The site on this target, a cyclin N-terminal domain-containing protein from Amniota, posed a mixed chemical problem. Its helices and loops presented aliphatic and aromatic side chains among lysines, arginines and acidic groups, so a binder had to cover nonpolar surface while accommodating the charges beside it.

Target sequence: MNETFKEKFPHIKLTLSKIRSSQCTCLISLLSLKREMRKLAQEECGFEEPTVAMAFVYFEKLALKGKLNKQNRKLCAGACVLLAAKIGSDLRKHEVKHLIDKLEEKFRLNRRELIAFEFPVLVALEFALHLPEHEVMPHYRRLIQNS

The starting design was a 68-residue minibinder: MSKKRIIKRIKSAIKIVLMILDDIETIFGDDDDDDDDEDEEDKDFLKEPINKALKPFRKLLKEVEEDQ

The binder's first helix ran from target His130, past Phe119, to Lys97 and Arg112. Its second helix met target Phe5, Lys8, Phe119 and Phe127. Each round edited the running best, initially this starting design, and every edited residue belonged to the binder. All structures and outcomes were computed, and none was confirmed by experiment.

## Round 1: position 16

Ile16→Val shortened a first-helix side chain that lay against target Ile87, Leu122 and Leu129. The predicted call was far better, and the edit was carried forward. Val16 kept target Ile87 and Leu129 and exchanged Leu122 for Lys86, while binder Arg9 reached target His130. Removing one methyl group may have let the helix seat more comfortably.

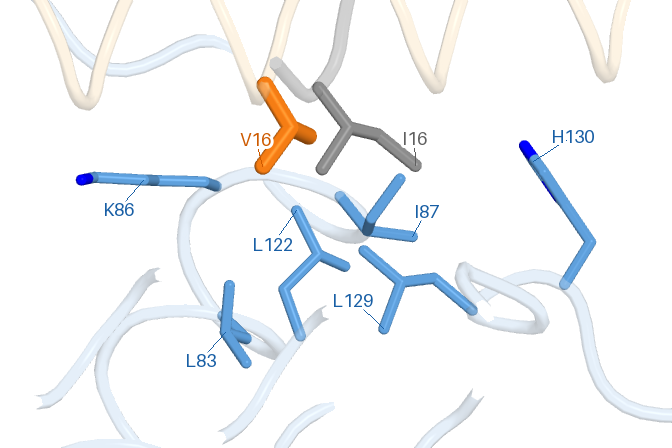
Ile16→Val, with the old side chain gray, the new one orange and target residues, including Lys86, Ile87, Leu122 and Leu129, blue. Each close-up shows one of several predicted models, with close polar atoms joined by dashes; only those that persist from model to model count as bonds in the text.

## Round 2: positions 39 and 42

Asp39→Glu and Asp42→Asn altered second-helix residues that formed salt bridges with target Arg112 and Lys8, respectively. The variant showed reduced predicted binding. Glu39 preserved its bridge, whereas neutral Asn42 had no lasting partner. The lost charge pair was a plausible cause, although neither edit was tested alone.

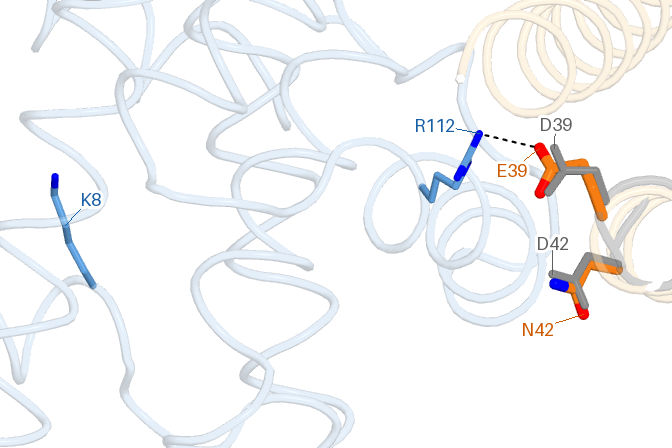
Asp39→Glu and Asp42→Asn with target Lys8 and Arg112.

## Round 3: positions 12 and 49

Ser12→Ile replaced a first-helix residue that grazed target Ile87 and His130, and Pro49→Glu a second-helix residue that grazed target Phe119. Under these edits, modelled binding was worse. Ile12 settled against both its neighbours and Glu49 met target Phe5, but binder Val16, Asp23 and Ile27 each gave up a contact. Gains in some places apparently did not offset that disturbance along the first helix.

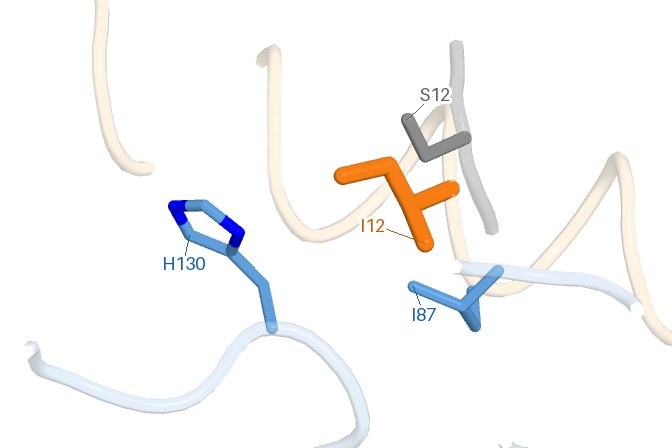
Ser12→Ile beside target Ile87 and His130.

## Round 4: positions 15 and 39

Lys15→Ala and Asp39→Glu changed the salt-bridge partners of target Asp90 and Arg112, respectively. The binder with both was predicted to be a far weaker hit than the running best. Both bridges disappeared and the binder shifted, although its Asp42 picked up target Arg112. The original pairs may have helped position the helices, but their contributions could not be separated.

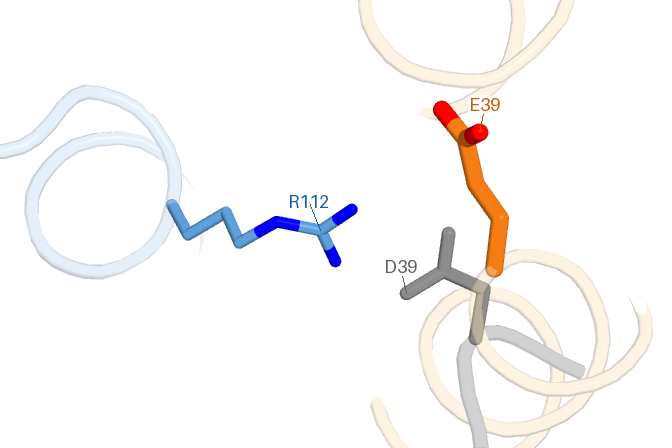
Asp39→Glu near target Arg112.

## Round 5: positions 17 and 50

Val17→Leu enlarged a residue at the edge of target Leu122 and Phe127, while Ile50→Ala trimmed one resting on target Phe119. This entry was a large computed regression from the running best. Leu17 engaged all three target residues, Ala50 scarcely reached Phe119, and the binder moved. The bulkier leucine may have displaced the first helix, though the pairing left that uncertain.

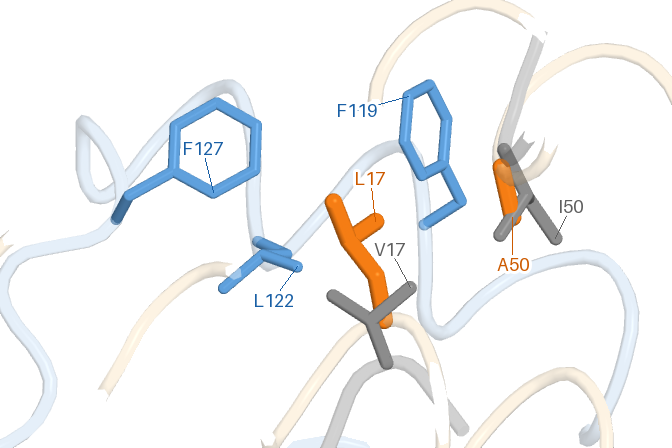
Val17→Leu and Ile50→Ala with target Phe119, Leu122 and Phe127.

## Round 6: position 28

Phe28→Trp enlarged a first-helix ring lying against target Arg112. The predicted call was no appreciable difference, so the running best stood. Trp28 retained Arg112 and added target Ile115, while binder Ile27 traded target Arg112 for Lys97. The site seemed to accommodate the larger ring without rewarding it.

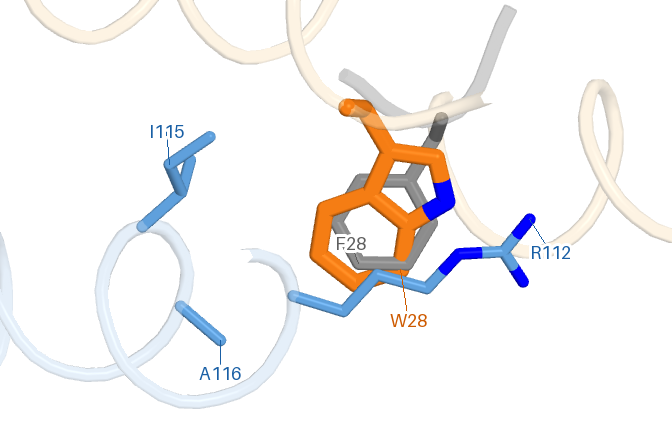
Phe28→Trp with target Arg112, Ile115 and Ala116.

## Round 7: position 53

Ala53→Val added bulk where the second helix touched target Phe119. The variant showed greatly reduced predicted binding. It could not be placed reliably on the target, so its contacts were unknown. A branched side chain may have crowded a gap suited to alanine, and valine is also less favorable in helices.

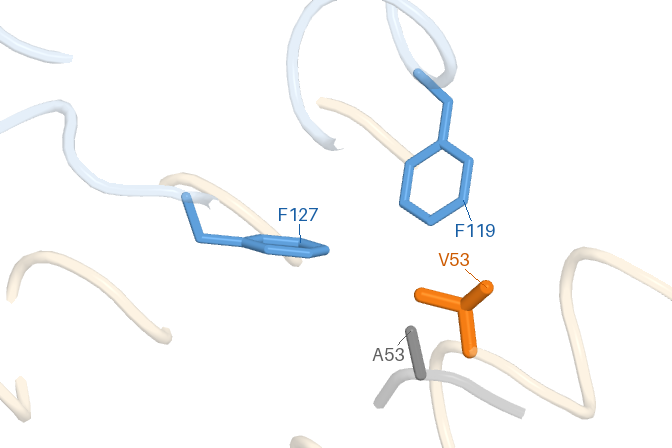
Ala53→Val, overlaid on the earlier design's pose, with target Phe119 and Phe127.

## Round 8: positions 1 and 23

Met1→Pro changed a terminal residue with no stable target contact. Asp23→Ser replaced an acid that bridged to target Lys86, touched Ile115 and sat near the like-charged Glu118. Under these edits, modelled binding was far worse. Pro1 remained unengaged, Ser23 hydrogen-bonded to target Lys86, and the binder shifted. Losing the salt bridge probably outweighed any relief from repulsion, although the serine was not tested separately.

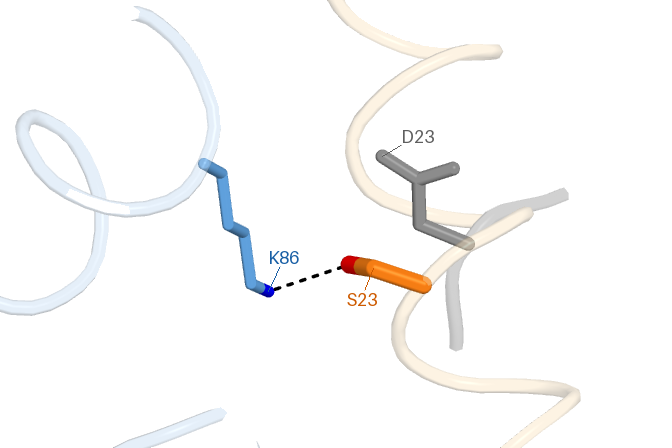
Asp23→Ser beside target Lys86, with the old binder overlaid on the new pose.

## Round 9: positions 42 and 50

Asp42→Ser replaced the charge partner of target Lys8, and Ile50→Glu a hydrophobic neighbour of target Phe119. This binder was a far weaker predicted hit than the running best. No dependable arrangement of the complex emerged. Burying a carboxylate against a phenyl ring would be costly, and removing the charge pair may have added to the penalty.

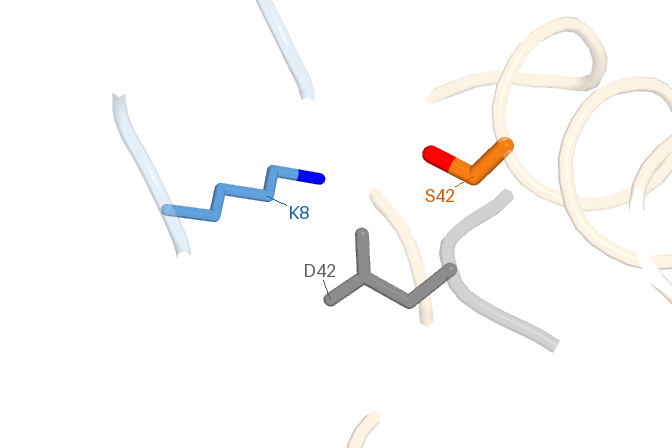
Asp42→Ser, overlaid on the earlier design's pose, near target Lys8.

## Round 10: position 49

Pro49→Gln replaced the proline that lightly touched target Phe119. The entry marked a large predicted regression. Gln49 found no consistent partner, and binder Phe45 and Leu46 both left target Phe5. Because proline constrains the backbone, it may have shaped the second helix in a way that suited this surface.

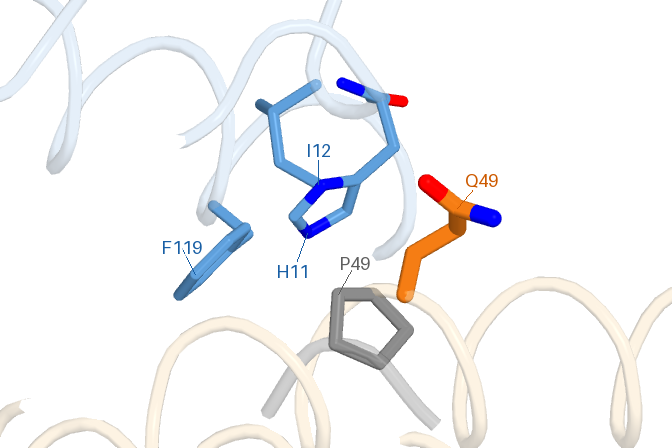
Pro49→Gln with target His11, Ile12 and Phe119.

## Round 11: position 15

Lys15→Pro replaced the first-helix lysine paired with target Asp90. The computed call was far worse. The binder's placement became uncertain. Besides removing the charge, proline lacks a backbone amide hydrogen and probably distorted the helix immediately beside binder Val16.

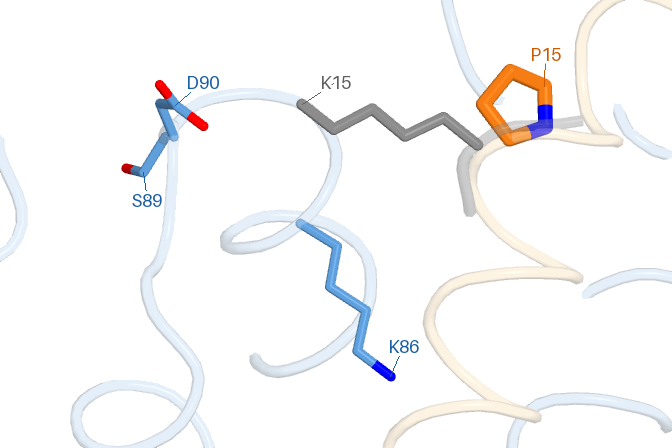
Lys15→Pro with target Lys86, Ser89 and Asp90.

## Round 12: position 45

Phe45→Asn put a small polar group in place of a second-helix ring that lay on target Phe5. The variant showed essentially unchanged predicted binding and was not retained. Neither Asn45 nor binder Leu46 held on to Phe5, while binder Phe28 gained target Ile115. The Phe5 patch therefore appeared dispensable, and its loss alone was unlikely to explain round 10.

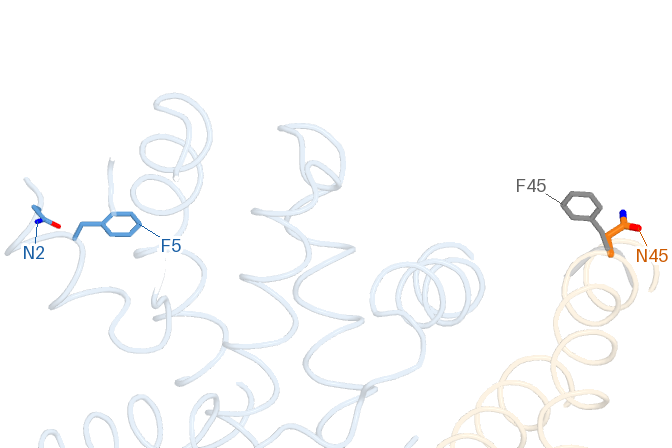
Phe45→Asn near target Asn2 and Phe5.

## Round 13: positions 23 and 27

Asp23→Leu replaced the acid paired with target Lys86, and Ile27→Met a branched residue against target Arg111, Arg112 and Ile115. Under these edits, expected binding was far worse. The modelled complex was too uncertain to yield contacts. As in round 8, loss of the acid was a plausible cause, but the longer methionine could also have contributed.

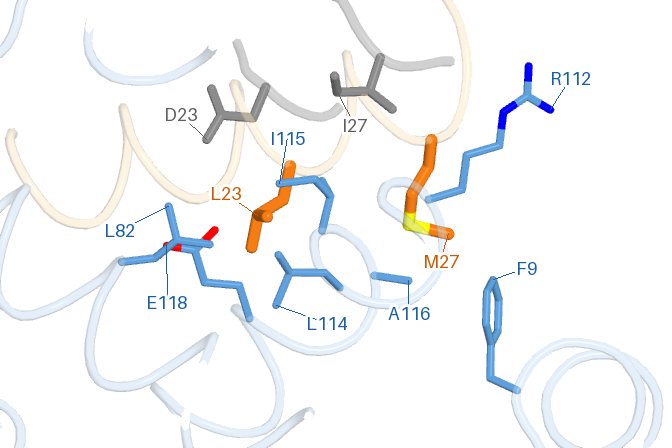
Asp23→Leu and Ile27→Met, overlaid on the earlier design's pose, with target residues including Arg112, Ile115 and Glu118.

## Round 14: positions 27 and 28

Ile27→Val shortened the residue against target Arg111, Arg112 and Ile115, and Phe28→Tyr added a hydroxyl to the ring on target Arg112. This binder was predicted to be a stronger hit than the running best, and both edits were carried forward. Both residues kept their partners, and binder Val27 and Asp23 now reached target Ile100. The smaller valine may have allowed a closer approach, although neither edit could be credited alone.

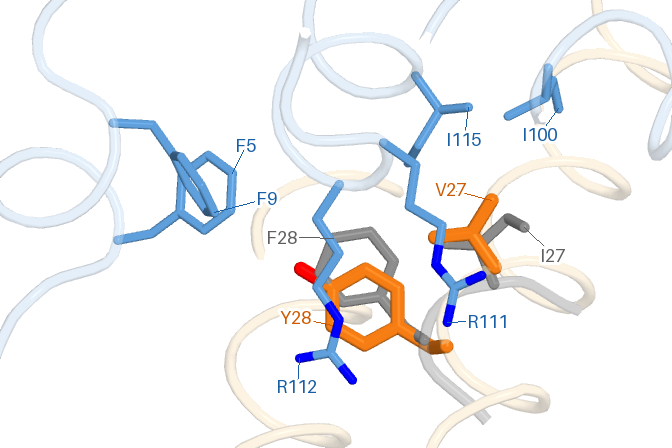
Ile27→Val and Phe28→Tyr with target residues including Ile100, Arg111, Arg112 and Ile115.

## Round 15: positions 13 and 50

Ala13→Val enlarged a first-helix residue with no persistent target contact, and Ile50→Ala shortened one on target Phe119. The entry was a predicted improvement and became the running best. Val13 reached target Phe127, Ala50 maintained contact with Phe119, and binder Pro49 settled onto that ring too. The pair may have filled one gap while letting the second helix sit closer. Ala50's presence here also pointed to Leu17 as the difficulty in round 5, although the surrounding sequence had since changed.

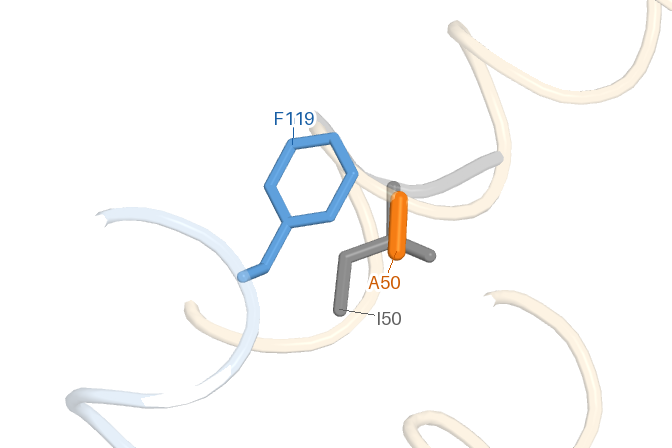
Ile50→Ala beside target Phe119.

## Round 16: positions 28 and 49

Tyr28→Trp changed the ring on target Arg112, and Pro49→Arg the proline now resting on target Phe119. The predicted call was worse. Trp28 added target Phe9 and Ile115, while Arg49 touched target Phe119 and Pro120 and hydrogen-bonded to the Ala116 backbone. However, binder Ile24 and Val27 lost target Ile115, and Val27 also lost Ile100. The larger side chains may have eased the first helix away.

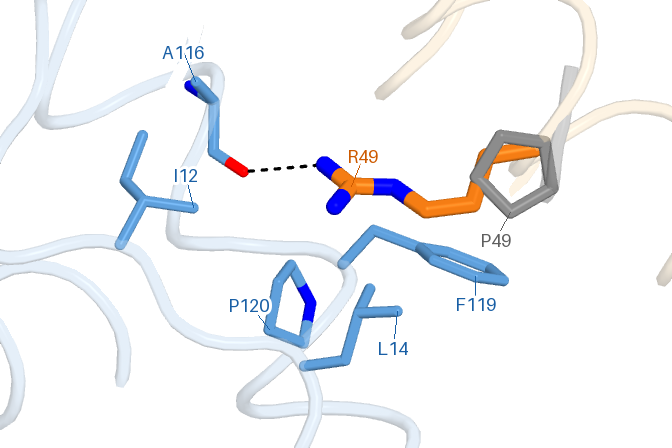
Pro49→Arg near target Ala116, Phe119 and Pro120, with the old binder overlaid on the new pose.

## Round 17: position 5

Arg5→Glu reversed a charge early in the first helix, at a residue with no regular target partner. The variant showed about the same computed binding, leaving the running best in place. Glu5 was equally unengaged, suggesting that charge mattered little this far from the interface.

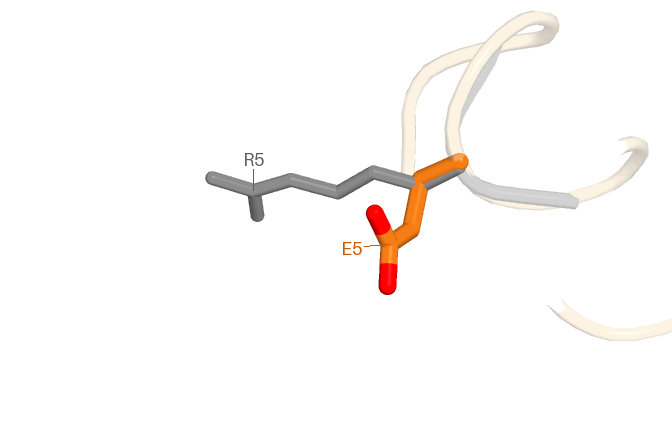
Arg5→Glu, with the old binder overlaid on the new pose and no target residue near enough to draw.

## Round 18: positions 15 and 30

Lys15→Met replaced a lysine that by now only brushed target Lys86, Ser89 and Asp90, and Asp30→Glu lengthened the acid paired with target Lys97. Under these edits, predicted binding was essentially unaffected, and neither was kept. Met15 skimmed Lys86, while Glu30 bridged to both target Lys97 and Arg111. The added bridge may have been offset as binder Thr26 left target Lys97 and binder Val27 left target Ile100.

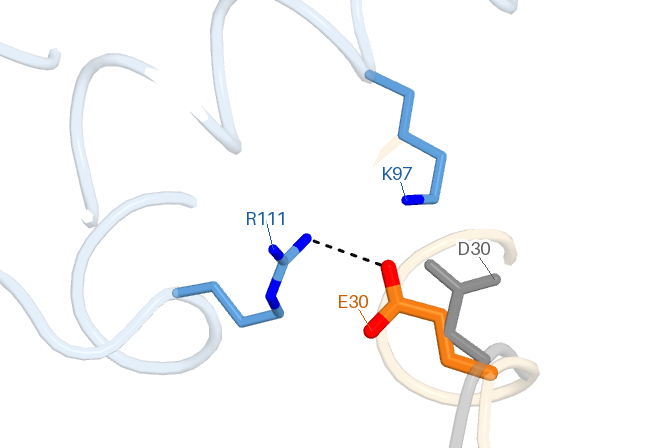
Asp30→Glu near target Lys97 and Arg111, with the old binder overlaid on the new pose.

## Round 19: position 49

Pro49→Arg, this time alone, replaced the proline on target Phe119. The binder with this edit was a weaker predicted hit than the running best. Arg49 repeated its round 16 contacts, and binder Tyr28 gained a hydrogen bond to the backbone of target Arg112. Meanwhile, binder Asp23 and Val27 lost target Ile100, and binder Thr26 lost target Lys97. This again suggested that the proline helped set how the binder lay on the target.

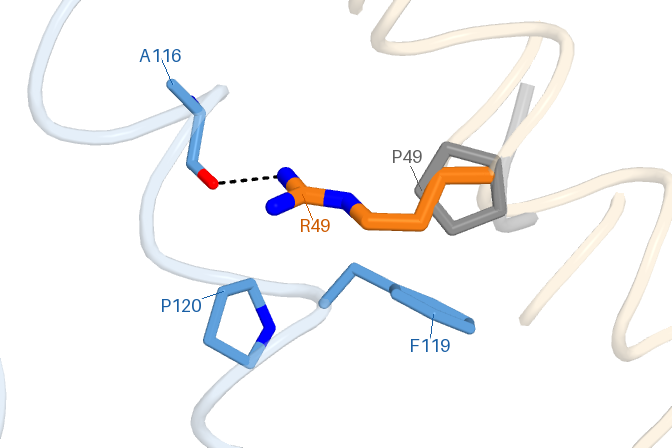
Pro49→Arg with target Ala116, Phe119 and Pro120.

## The design and its interface

The overall best design came from round 15 and carried Ala13→Val, Ile16→Val, Ile27→Val, Phe28→Tyr and Ile50→Ala. It was predicted to bind far better than the start, with a confidently modelled interface.

Final sequence: MSKKRIIKRIKSVIKVVLMILDDIETVYGDDDDDDDDEDEEDKDFLKEPANKALKPFRKLLKEVEEDQ

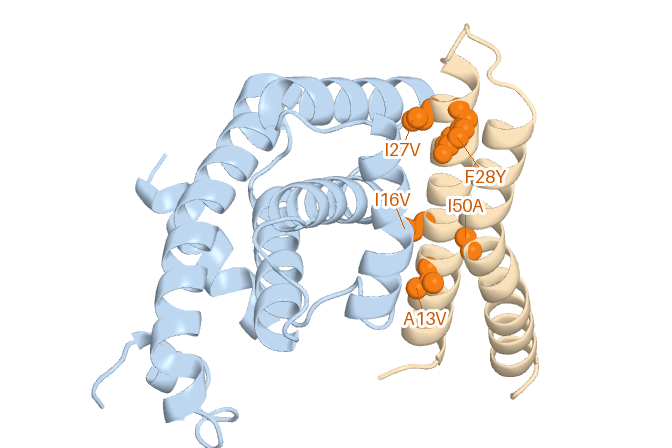
The final complex, with the target pale blue, the binder pale orange and side chains that differ from the start as orange spheres.

The predictions favored compact hydrophobic side chains along the binder's first helix: Val13 on target Phe127, Val16 on target Lys86 and Leu129, and Val27 among target Ile100, Arg111, Arg112 and Ile115. Only Val16 had its benefit isolated. Binder Ile20 and Ile24 completed this face but were never edited, and position 28 accommodated an aromatic ring against target Arg112. On the second helix, the favored design surrounded target Phe119 with the small residues Pro49, Ala50 and Ala53.

The predictions also favored keeping acids opposite the target's basic groups, notably binder Asp23 against Lys86, along with binder Asp30 against Lys97 and binder Asp31 and Asp39 against Arg112, although none was edited alone. They disfavored replacing Pro49, enlarging Ala53 to valine and placing proline at position 15. Paired edits further argued against leucine at binder position 17 and glutamate at position 50. Added contacts brought no predicted benefit when the first helix lost its grip around target Ile100 and Ile115.